# Mutating a nanobody against a duck C-type lectin domain

Target, a C-type lectin domain-containing protein from Anas: MAVCLSVCLSADGGGCELCPVGWTLHRRKCFWVTSKSSSWRESRENCSHQRAQLLVPEDQGELDFLNRVIQKPTRYFWIGLSQPSVGMAWTWLDGSRLDQSRFNLSTPNASGACGALREDRIISETCGSALAWICQKEAVLL

Starting nanobody: DVQLQESGGGLVQAGGSLRLSCAASGSLLSFHTVGWWRQAPGKEREFVARIFRDGDISLADSVKGRFTISIDSAENTLALQMNRLKPEDTAVYYCFAYYDNDYWGQGTQVTVSS

In silico complex, binder last:
């Protein structure tokens, strides 16, 4: 059993928020940034095997946070965004459509592409490209 | 198997200029990112500049306005033009490329004397 061994020292009466060892906690979510690279589909499957999913950011603030903590200005990371088929809207893994007004975007959408995080911005990339990826899951509340 | 080779390092007086070059065994335009990092004695390797495949350029705050990064696609070389050099720019400079992994050159020494 992999358990986060942090001690809860909150004085505000709230519960402790726990992530697995090696995962990053932010606003009740746990994030895991890989050093390995794979296709978008394989990256999604990897997150699922860890009972997580590719990143579905709640807002630009979450992307800004990840950019600051990752500190990899030269790398791209798969996130849970894709265009399922030609002509369809860009869709997050939770089923919602990409609202381009809510996020910083660097490139126009491309048919048959997947979404990636490049610094603090969302970009499109060929789904078969080998990129690192970001998994998310809910923190355990104690 | 990616091979990167830097050249152009050396000794220069403060205020001077140097141009670093990096040759790659494959097309530089095939990488997601190409760039330069540096490491001063006793310090961690730090970011200097990079170019993304779509041409987006970024430089570290400490070198903005003084350094310029570029790709010569005809010669397949990555360049770092360094102007108004300062003693704190003294470091080993590494050519860097990213695709499915991080690839590094062997480094070239830049020494800026006051």

The site centred on the target loop from Pro73 to Tyr76 and the charged target residues Arg118, Glu119 and Glu125. All three binder CDR loops reached it, as did aromatic framework residues. Numbering is sequential along each chain, not an antibody scheme.

All structures and outcomes here were computed predictions, untested by experiment. Each round mutated the baseline, the best binder up to that point.

## Round 1: Thr33 to Ile, Phe52 to Glu, Asp102 to Glu

Thr33 hydrogen-bonded to the target's Thr74 backbone, Phe52 lay against target Thr74, Tyr76, Arg118 and Glu119, and Asp102 paired with target Arg75. Bearing these substitutions, the binder was predicted to bind far less strongly. No reliable pose emerged. Placing an acid near target Glu119 may have contributed.

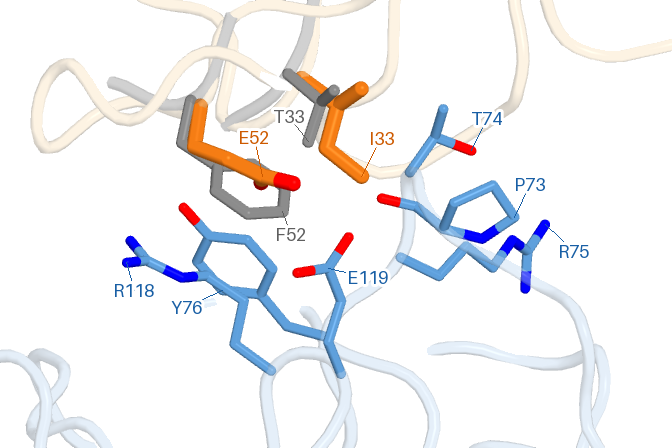
Phe52 to Glu and Thr33 to Ile on the earlier pose, with old side chains gray, new ones orange and target residues, including Thr74 and Glu119, blue. Throughout, dashed lines are the polar contacts of just the one model drawn; the text counts only contacts that most of the models share.

## Round 2: Thr33 to Leu, Tyr99 to Asp

Thr33 sat against target Thr74, while Tyr99 only grazed target Ala130. This pair greatly worsened predicted binding, and the binder could not be placed with confidence. Leucine lacks threonine's hydroxyl, so a lost hydrogen bond was one possible cause.

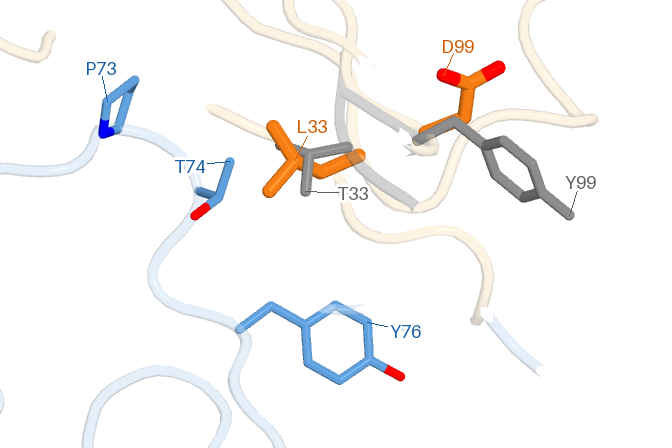
Thr33 to Leu and Tyr99 to Asp, with target Pro73, Thr74 and Tyr76.

## Round 3: Tyr98 to Leu, Asp102 to Pro

In CDR3, Tyr98 rested on target Arg75 and bonded to the Tyr76 backbone, while Asp102 formed a salt bridge with that arginine. The modelled interface afterwards was plausibly much less stable. Its geometry was uncertain, perhaps because both partners of Arg75 had gone at once.

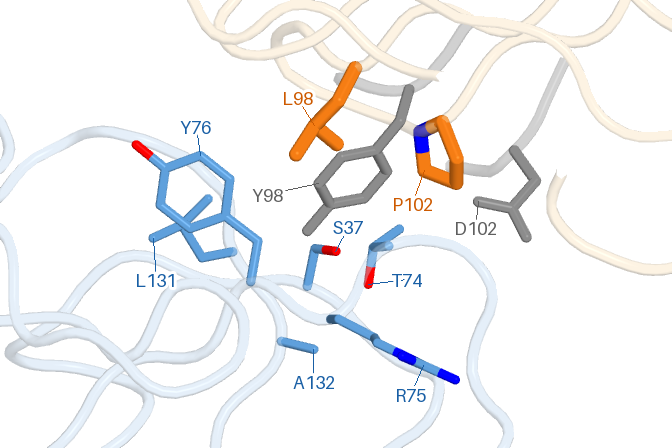
Tyr98 to Leu and Asp102 to Pro, with target Arg75 and Tyr76.

## Round 4: Thr33 to Glu, Tyr99 to Glu

Glutamates replaced the threonine bonded to target Thr74 and the tyrosine skimming target Ala130. What this did to predicted binding was reduce it sharply. No dependable pose remained. A longer, charged side chain at position 33 may have fitted poorly against the target backbone.

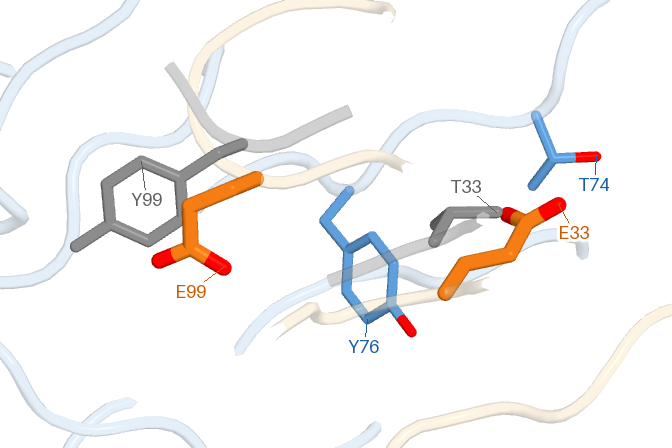
Thr33 to Glu and Tyr99 to Glu, with target Thr74 and Tyr76.

## Round 5: His32 to Ala, Asp54 to Trp

His32 in CDR1 nestled among target Tyr76, Glu125 and Leu131, and Asp54 in CDR2 paired with target Arg118. Judged against the baseline, the variant's computed hold was far looser, with no convincing placement. Losing the ring's packing, the charge pair or both could explain this.

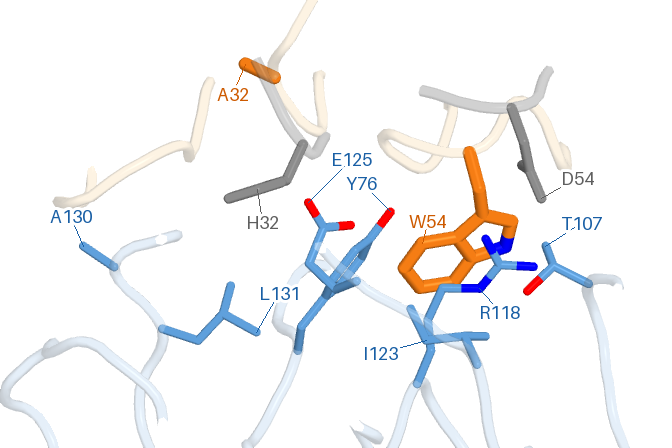
His32 to Ala and Asp54 to Trp on the earlier pose, with target Tyr76, Arg118 and Glu125.

## Round 6: Asp56 to Glu, Asp100 to Gly

Asp56 in CDR2 formed a salt bridge with target Arg118, and Asp100 in CDR3 bonded through its backbone to target Ser37. In a word, the prediction was better.

Glu56 bridged both target Arg118 and Arg121 and bonded to target Ser106, probably because its extra methylene extended its reach. Gly100 kept the Ser37 bond, which needed no side chain. Elsewhere, binder Ser58 gained a bond to target Glu119, while binder His32 and Thr33 lost hydrogen bonds. Both mutations were carried forward, their separate contributions unknown.

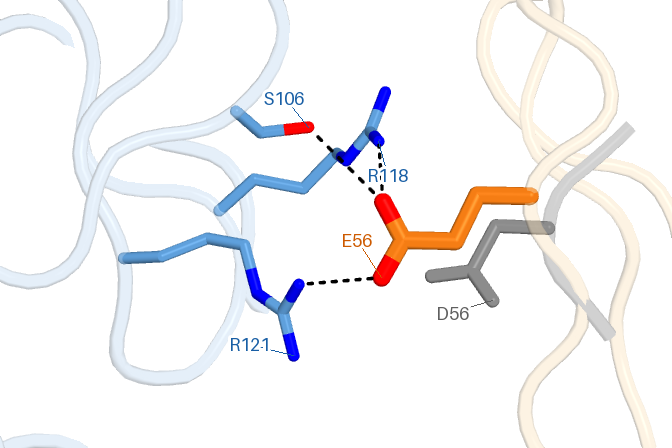
Asp56 to Glu, with target Ser106, Arg118 and Arg121.

## Round 7: Thr33 to Trp, Arg50 to Asn, Gly100 to Trp

Thr33 now only brushed target Thr74 and Tyr76. Arg50 engaged the target's Pro73 backbone and Glu119, and Gly100 bonded to target Ser37. With these substitutions, the binder was expected to bind far less strongly.

It adopted a different pose, with Trp33 against target Ser48 and Arg51, Asn50 bonded to that serine, and Trp100 on target Val56. The added bulk and lost salt bridge probably disfavored the original fit.

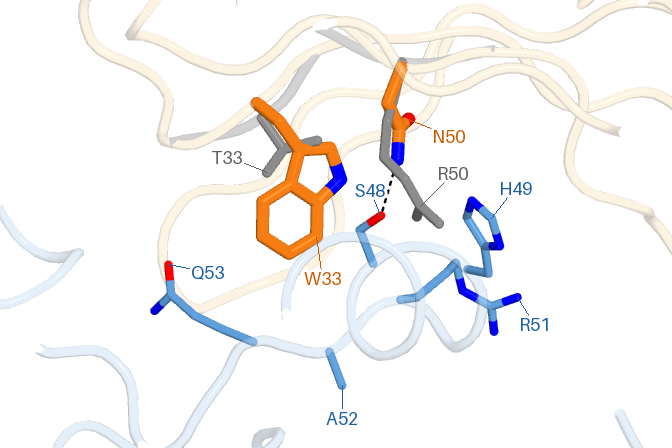
Arg50 to Asn and Thr33 to Trp, with the old binder laid onto the new pose beside target Ser48 and Arg51.

## Round 8: Phe31 to Leu, Phe52 to Tyr, Tyr99 to Thr

Phe31 had no consistent contact, Phe52 leaned on target Arg118 and Glu119, and Tyr99 skimmed target Ser129 and Ala130. This combination improved predicted binding and became the baseline.

Tyr52 packed against target Tyr76 and Arg118 and hydrogen-bonded to the target's Pro73 backbone and Glu119. Leu31 and Thr99 stayed peripheral, while binder His32 gained bonds to target Tyr76 and Glu125. Adding a hydroxyl while keeping the ring plausibly suited this partly polar surface, although that change was not isolated.

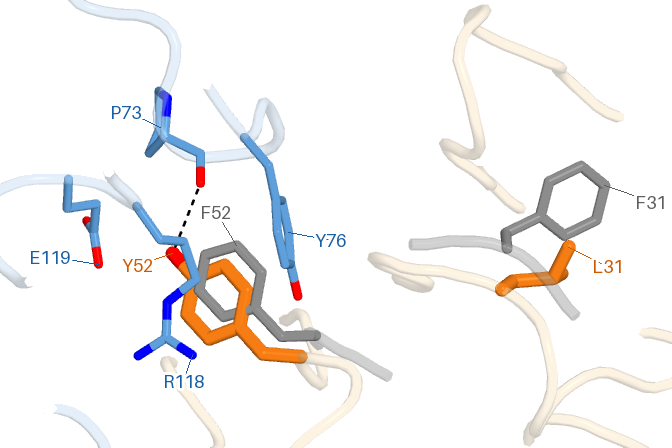
Phe52 to Tyr and Phe31 to Leu, with target Pro73, Tyr76, Arg118 and Glu119.

## Round 9: Tyr52 to Gln, Tyr98 to Phe

Tyr52 held its new contacts, and Tyr98 lay against target Arg75 and Tyr76. After both were replaced, the modelled interface was plausibly far less stable, and no trustworthy pose appeared. Phenylalanine preserved the ring at 98, making the lost ring at 52 a suspect, though Tyr98's hydroxyl could also have mattered.

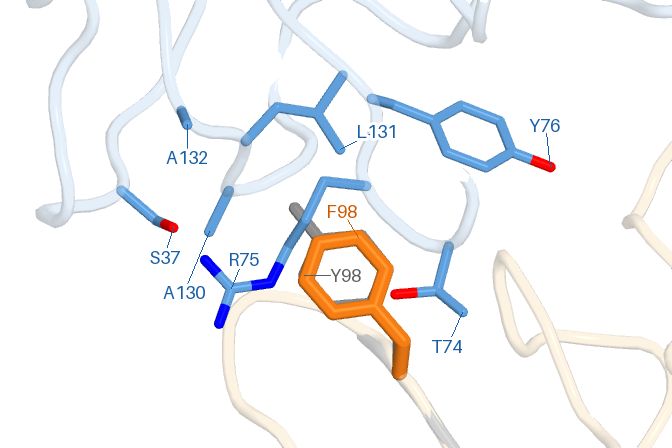
Tyr98 to Phe on the earlier pose, with target Arg75 and Tyr76.

## Round 10: Thr33 to Ser, Glu56 to Asp

In this baseline, Thr33 again bonded to and packed against target Thr74, and Glu56 bridged target Arg118 and Arg121. What shortening both did to predicted binding was reduce it.

Ser33 made no lasting contact, and Asp56 reached only Arg118. This supported the value of reach at 56 and suggested that threonine's methyl helped seat its hydroxyl, but the effects could not be separated.

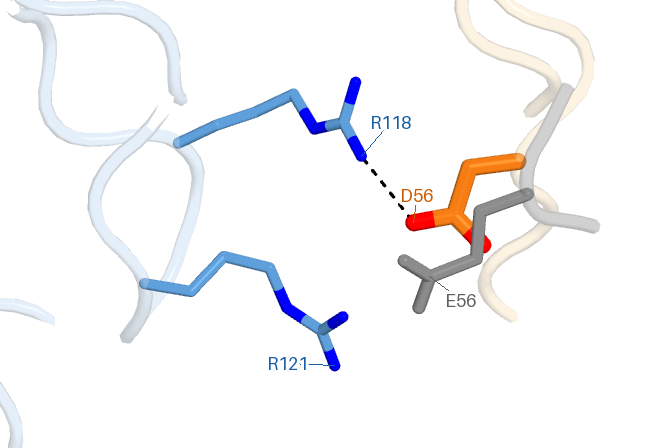
Glu56 to Asp, with target Arg118 and Arg121.

## Round 11: His32 to Tyr, Tyr52 to Ala

His32 touched target Tyr76, Glu125 and Leu131, while Tyr52 linked the target's Pro73 loop to Arg118 and Glu119. Against the baseline, the predicted hold was much looser, and the pose was unresolved. Tyrosine may have crowded position 32, while alanine removed both ring and hydroxyl at 52.

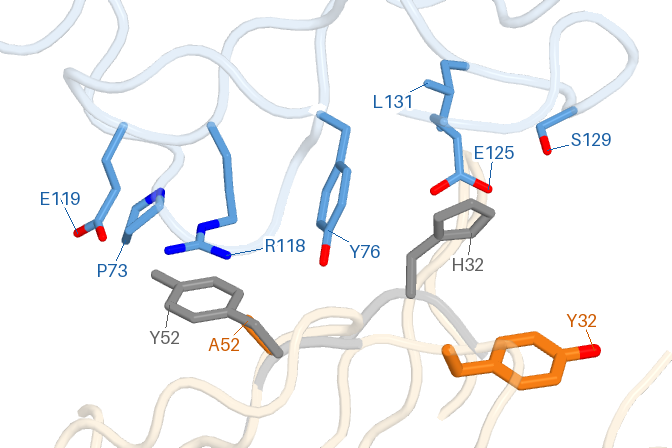
His32 to Tyr and Tyr52 to Ala on the earlier pose, with target Tyr76, Glu119 and Glu125.

## Round 12: Arg50 to Lys, Tyr98 to Gln

Arg50 rested on target Pro73 and paired with target Glu119, and Tyr98 covered target Arg75 and Tyr76. Summed up briefly, the prediction was far worse. No credible pose was found. Lysine kept the charge, so arginine's shape or the aromatic face at 98 may have been what was missed.

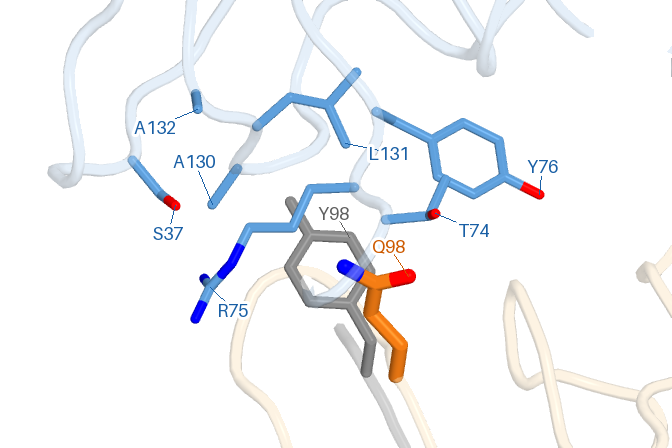
Tyr98 to Gln, with target Thr74, Arg75 and Tyr76.

## Round 13: Arg53 to Lys, Phe96 to Arg

Arg53 paired with target Glu125 and bonded through its backbone to target Tyr76. Phe96 pressed on target Thr74. Bearing both substitutions, the binder was predicted to bind much more weakly and had no settled position. A new positive charge near the loop carrying target Arg75 may have been unfavorable.

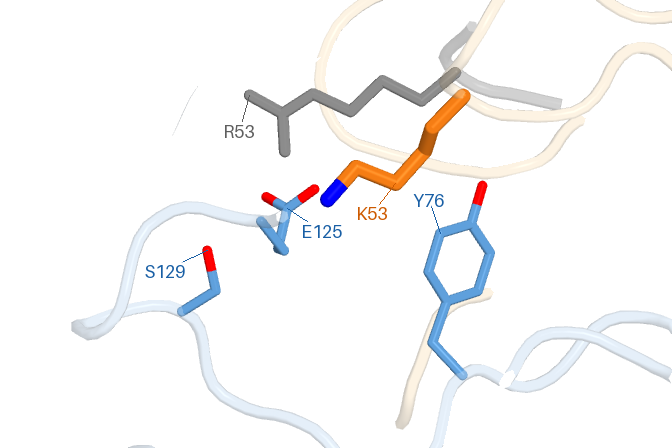
Arg53 to Lys on the earlier pose, with target Tyr76, Glu125 and Ser129.

## Round 14: Thr33 to Ile, Tyr52 to Pro, Asp102 to Gly

Thr33, Tyr52 and Asp102 made polar contacts with target Thr74, Pro73 and Arg75, respectively. These mutations severely worsened computed binding, leaving no reliable structure. None of the new side chains could supply those bonds, and proline may also have distorted CDR2.

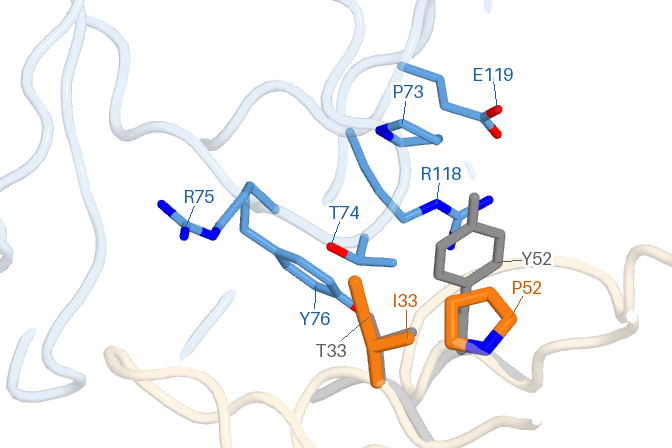
Tyr52 to Pro and Thr33 to Ile on the earlier pose, with target Pro73, Thr74 and Tyr76.

## Round 15: Tyr52 to Met, Asp54 to Glu, Asp102 to Ser

Tyr52 and Asp54 both met target Arg118, Asp54 also bonded to target Ser106, and Asp102 paired with target Arg75. The resulting modelled interface was plausibly far less stable, with its contacts undefined. Likely losses at 52 and 102 obscured whether a longer acid was tolerable at 54.

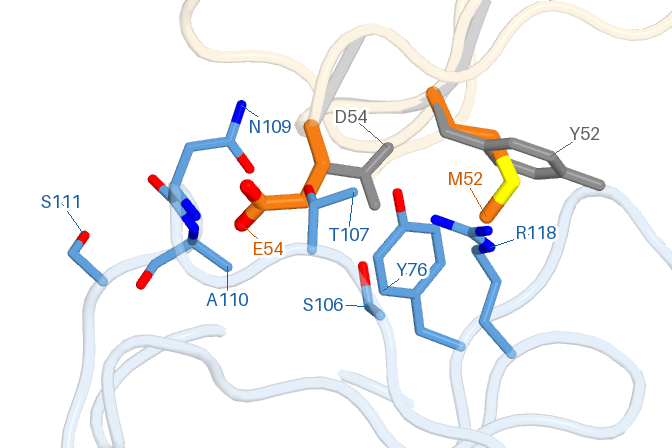
Tyr52 to Met and Asp54 to Glu on the earlier pose, with target Tyr76, Ser106 and Arg118.

## Round 16: Asp54 to His, Phe96 to Ala

Asp54 engaged target Ser106 and Arg118, and Phe96 covered target Thr74. The effect on predicted binding was a steep reduction. The binder's placement became uncertain, possibly because a salt bridge and a packing surface were removed together.

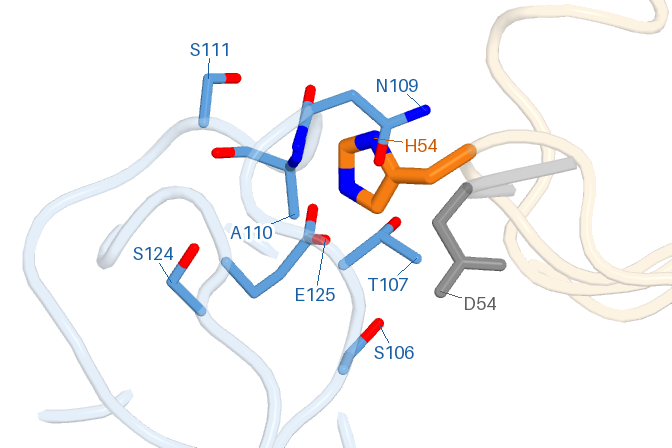
Asp54 to His on the earlier pose, with target Ser106 and Thr107.

## Round 17: Leu28 to Ile, Asn101 to Asp

Neither Leu28 in CDR1 nor Asn101 in CDR3 touched the target consistently. Judged against the baseline, the variant's predicted hold was firmer, and both mutations were kept.

The new residues made no regular contact either, and binder Glu56 came close to the like-charged target Glu119. The contacts did not explain the gain.

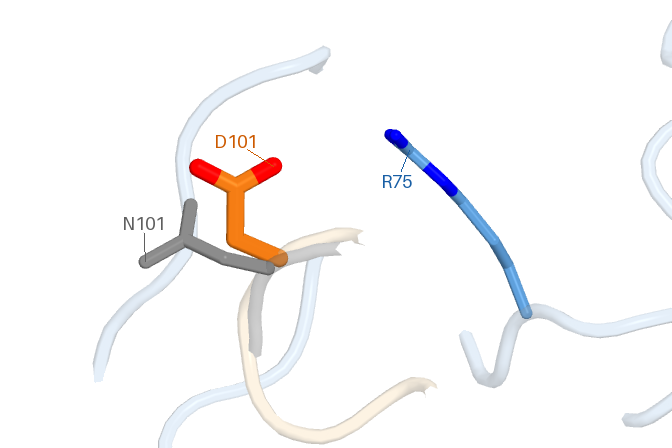
Asn101 to Asp, with target Arg75.

## Round 18: Tyr52 to Ser, Phe96 to Leu

Tyr52 contacted target Pro73, Tyr76, Arg118 and Glu119, and Phe96 lay on target Thr74. In short, the prediction was far worse.

Leu96 still reached Thr74, but Ser52 retained only packing against Arg118. The lost tyrosine contacts seemed the likelier cause, though leucine could have contributed.

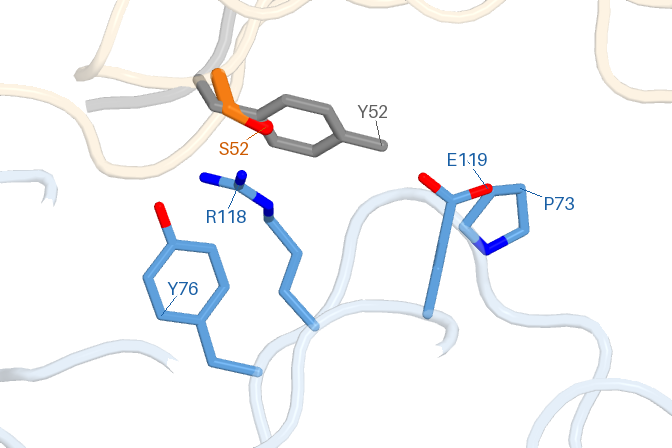
Tyr52 to Ser, with target Pro73, Tyr76, Arg118 and Glu119.

## The final design and what the target favors

The best design came from round 17: DVQLQESGGGLVQAGGSLRLSCAASGSILSLHTVGWWRQAPGKEREFVARIYRDGEISLADSVKGRFTISIDSAENTLALQMNRLKPEDTAVYYCFAYTGDDYWGQGTQVTVSS

It carried Leu28 to Ile, Phe31 to Leu, Phe52 to Tyr, Asp56 to Glu, Tyr99 to Thr, Asp100 to Gly and Asn101 to Asp. It was predicted to be far better than the start, with a confidently modelled interface.

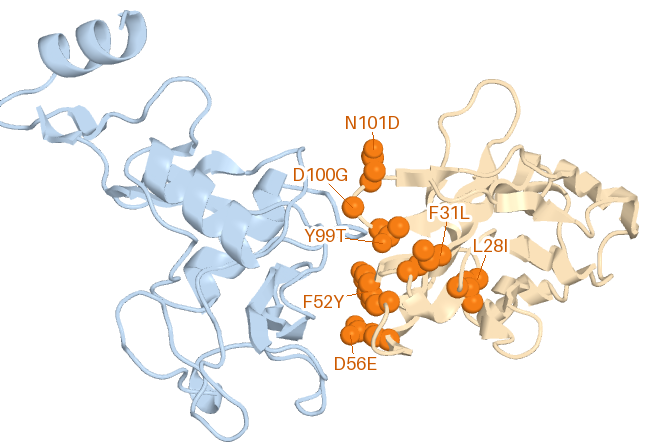
The final complex, with the target pale blue, the binder pale orange and mutated side chains as orange spheres.

The predictions favored aromatic packing around the target's Pro73 to Tyr76 loop, supplied by binder His32, Trp37, Tyr52, Phe96 and Tyr98, with a small, hydrogen-bonding Thr33 beside them. They also favored matched charges: binder Asp54 and the longer Glu56 at target Arg118, with Glu56 also reaching Arg121; binder Arg50 and Arg53 at target Glu119 and Glu125; and binder Asp102 at target Arg75.

Binder positions 28, 31, 99, 100 and 101, whose side chains made little contact, accepted some changes. Because mutations always came in groups, the cautions are inferences: the predictions favored avoiding bulk at 33, ring loss at 52, 96 or 98, and removal of the acids facing the target's arginines.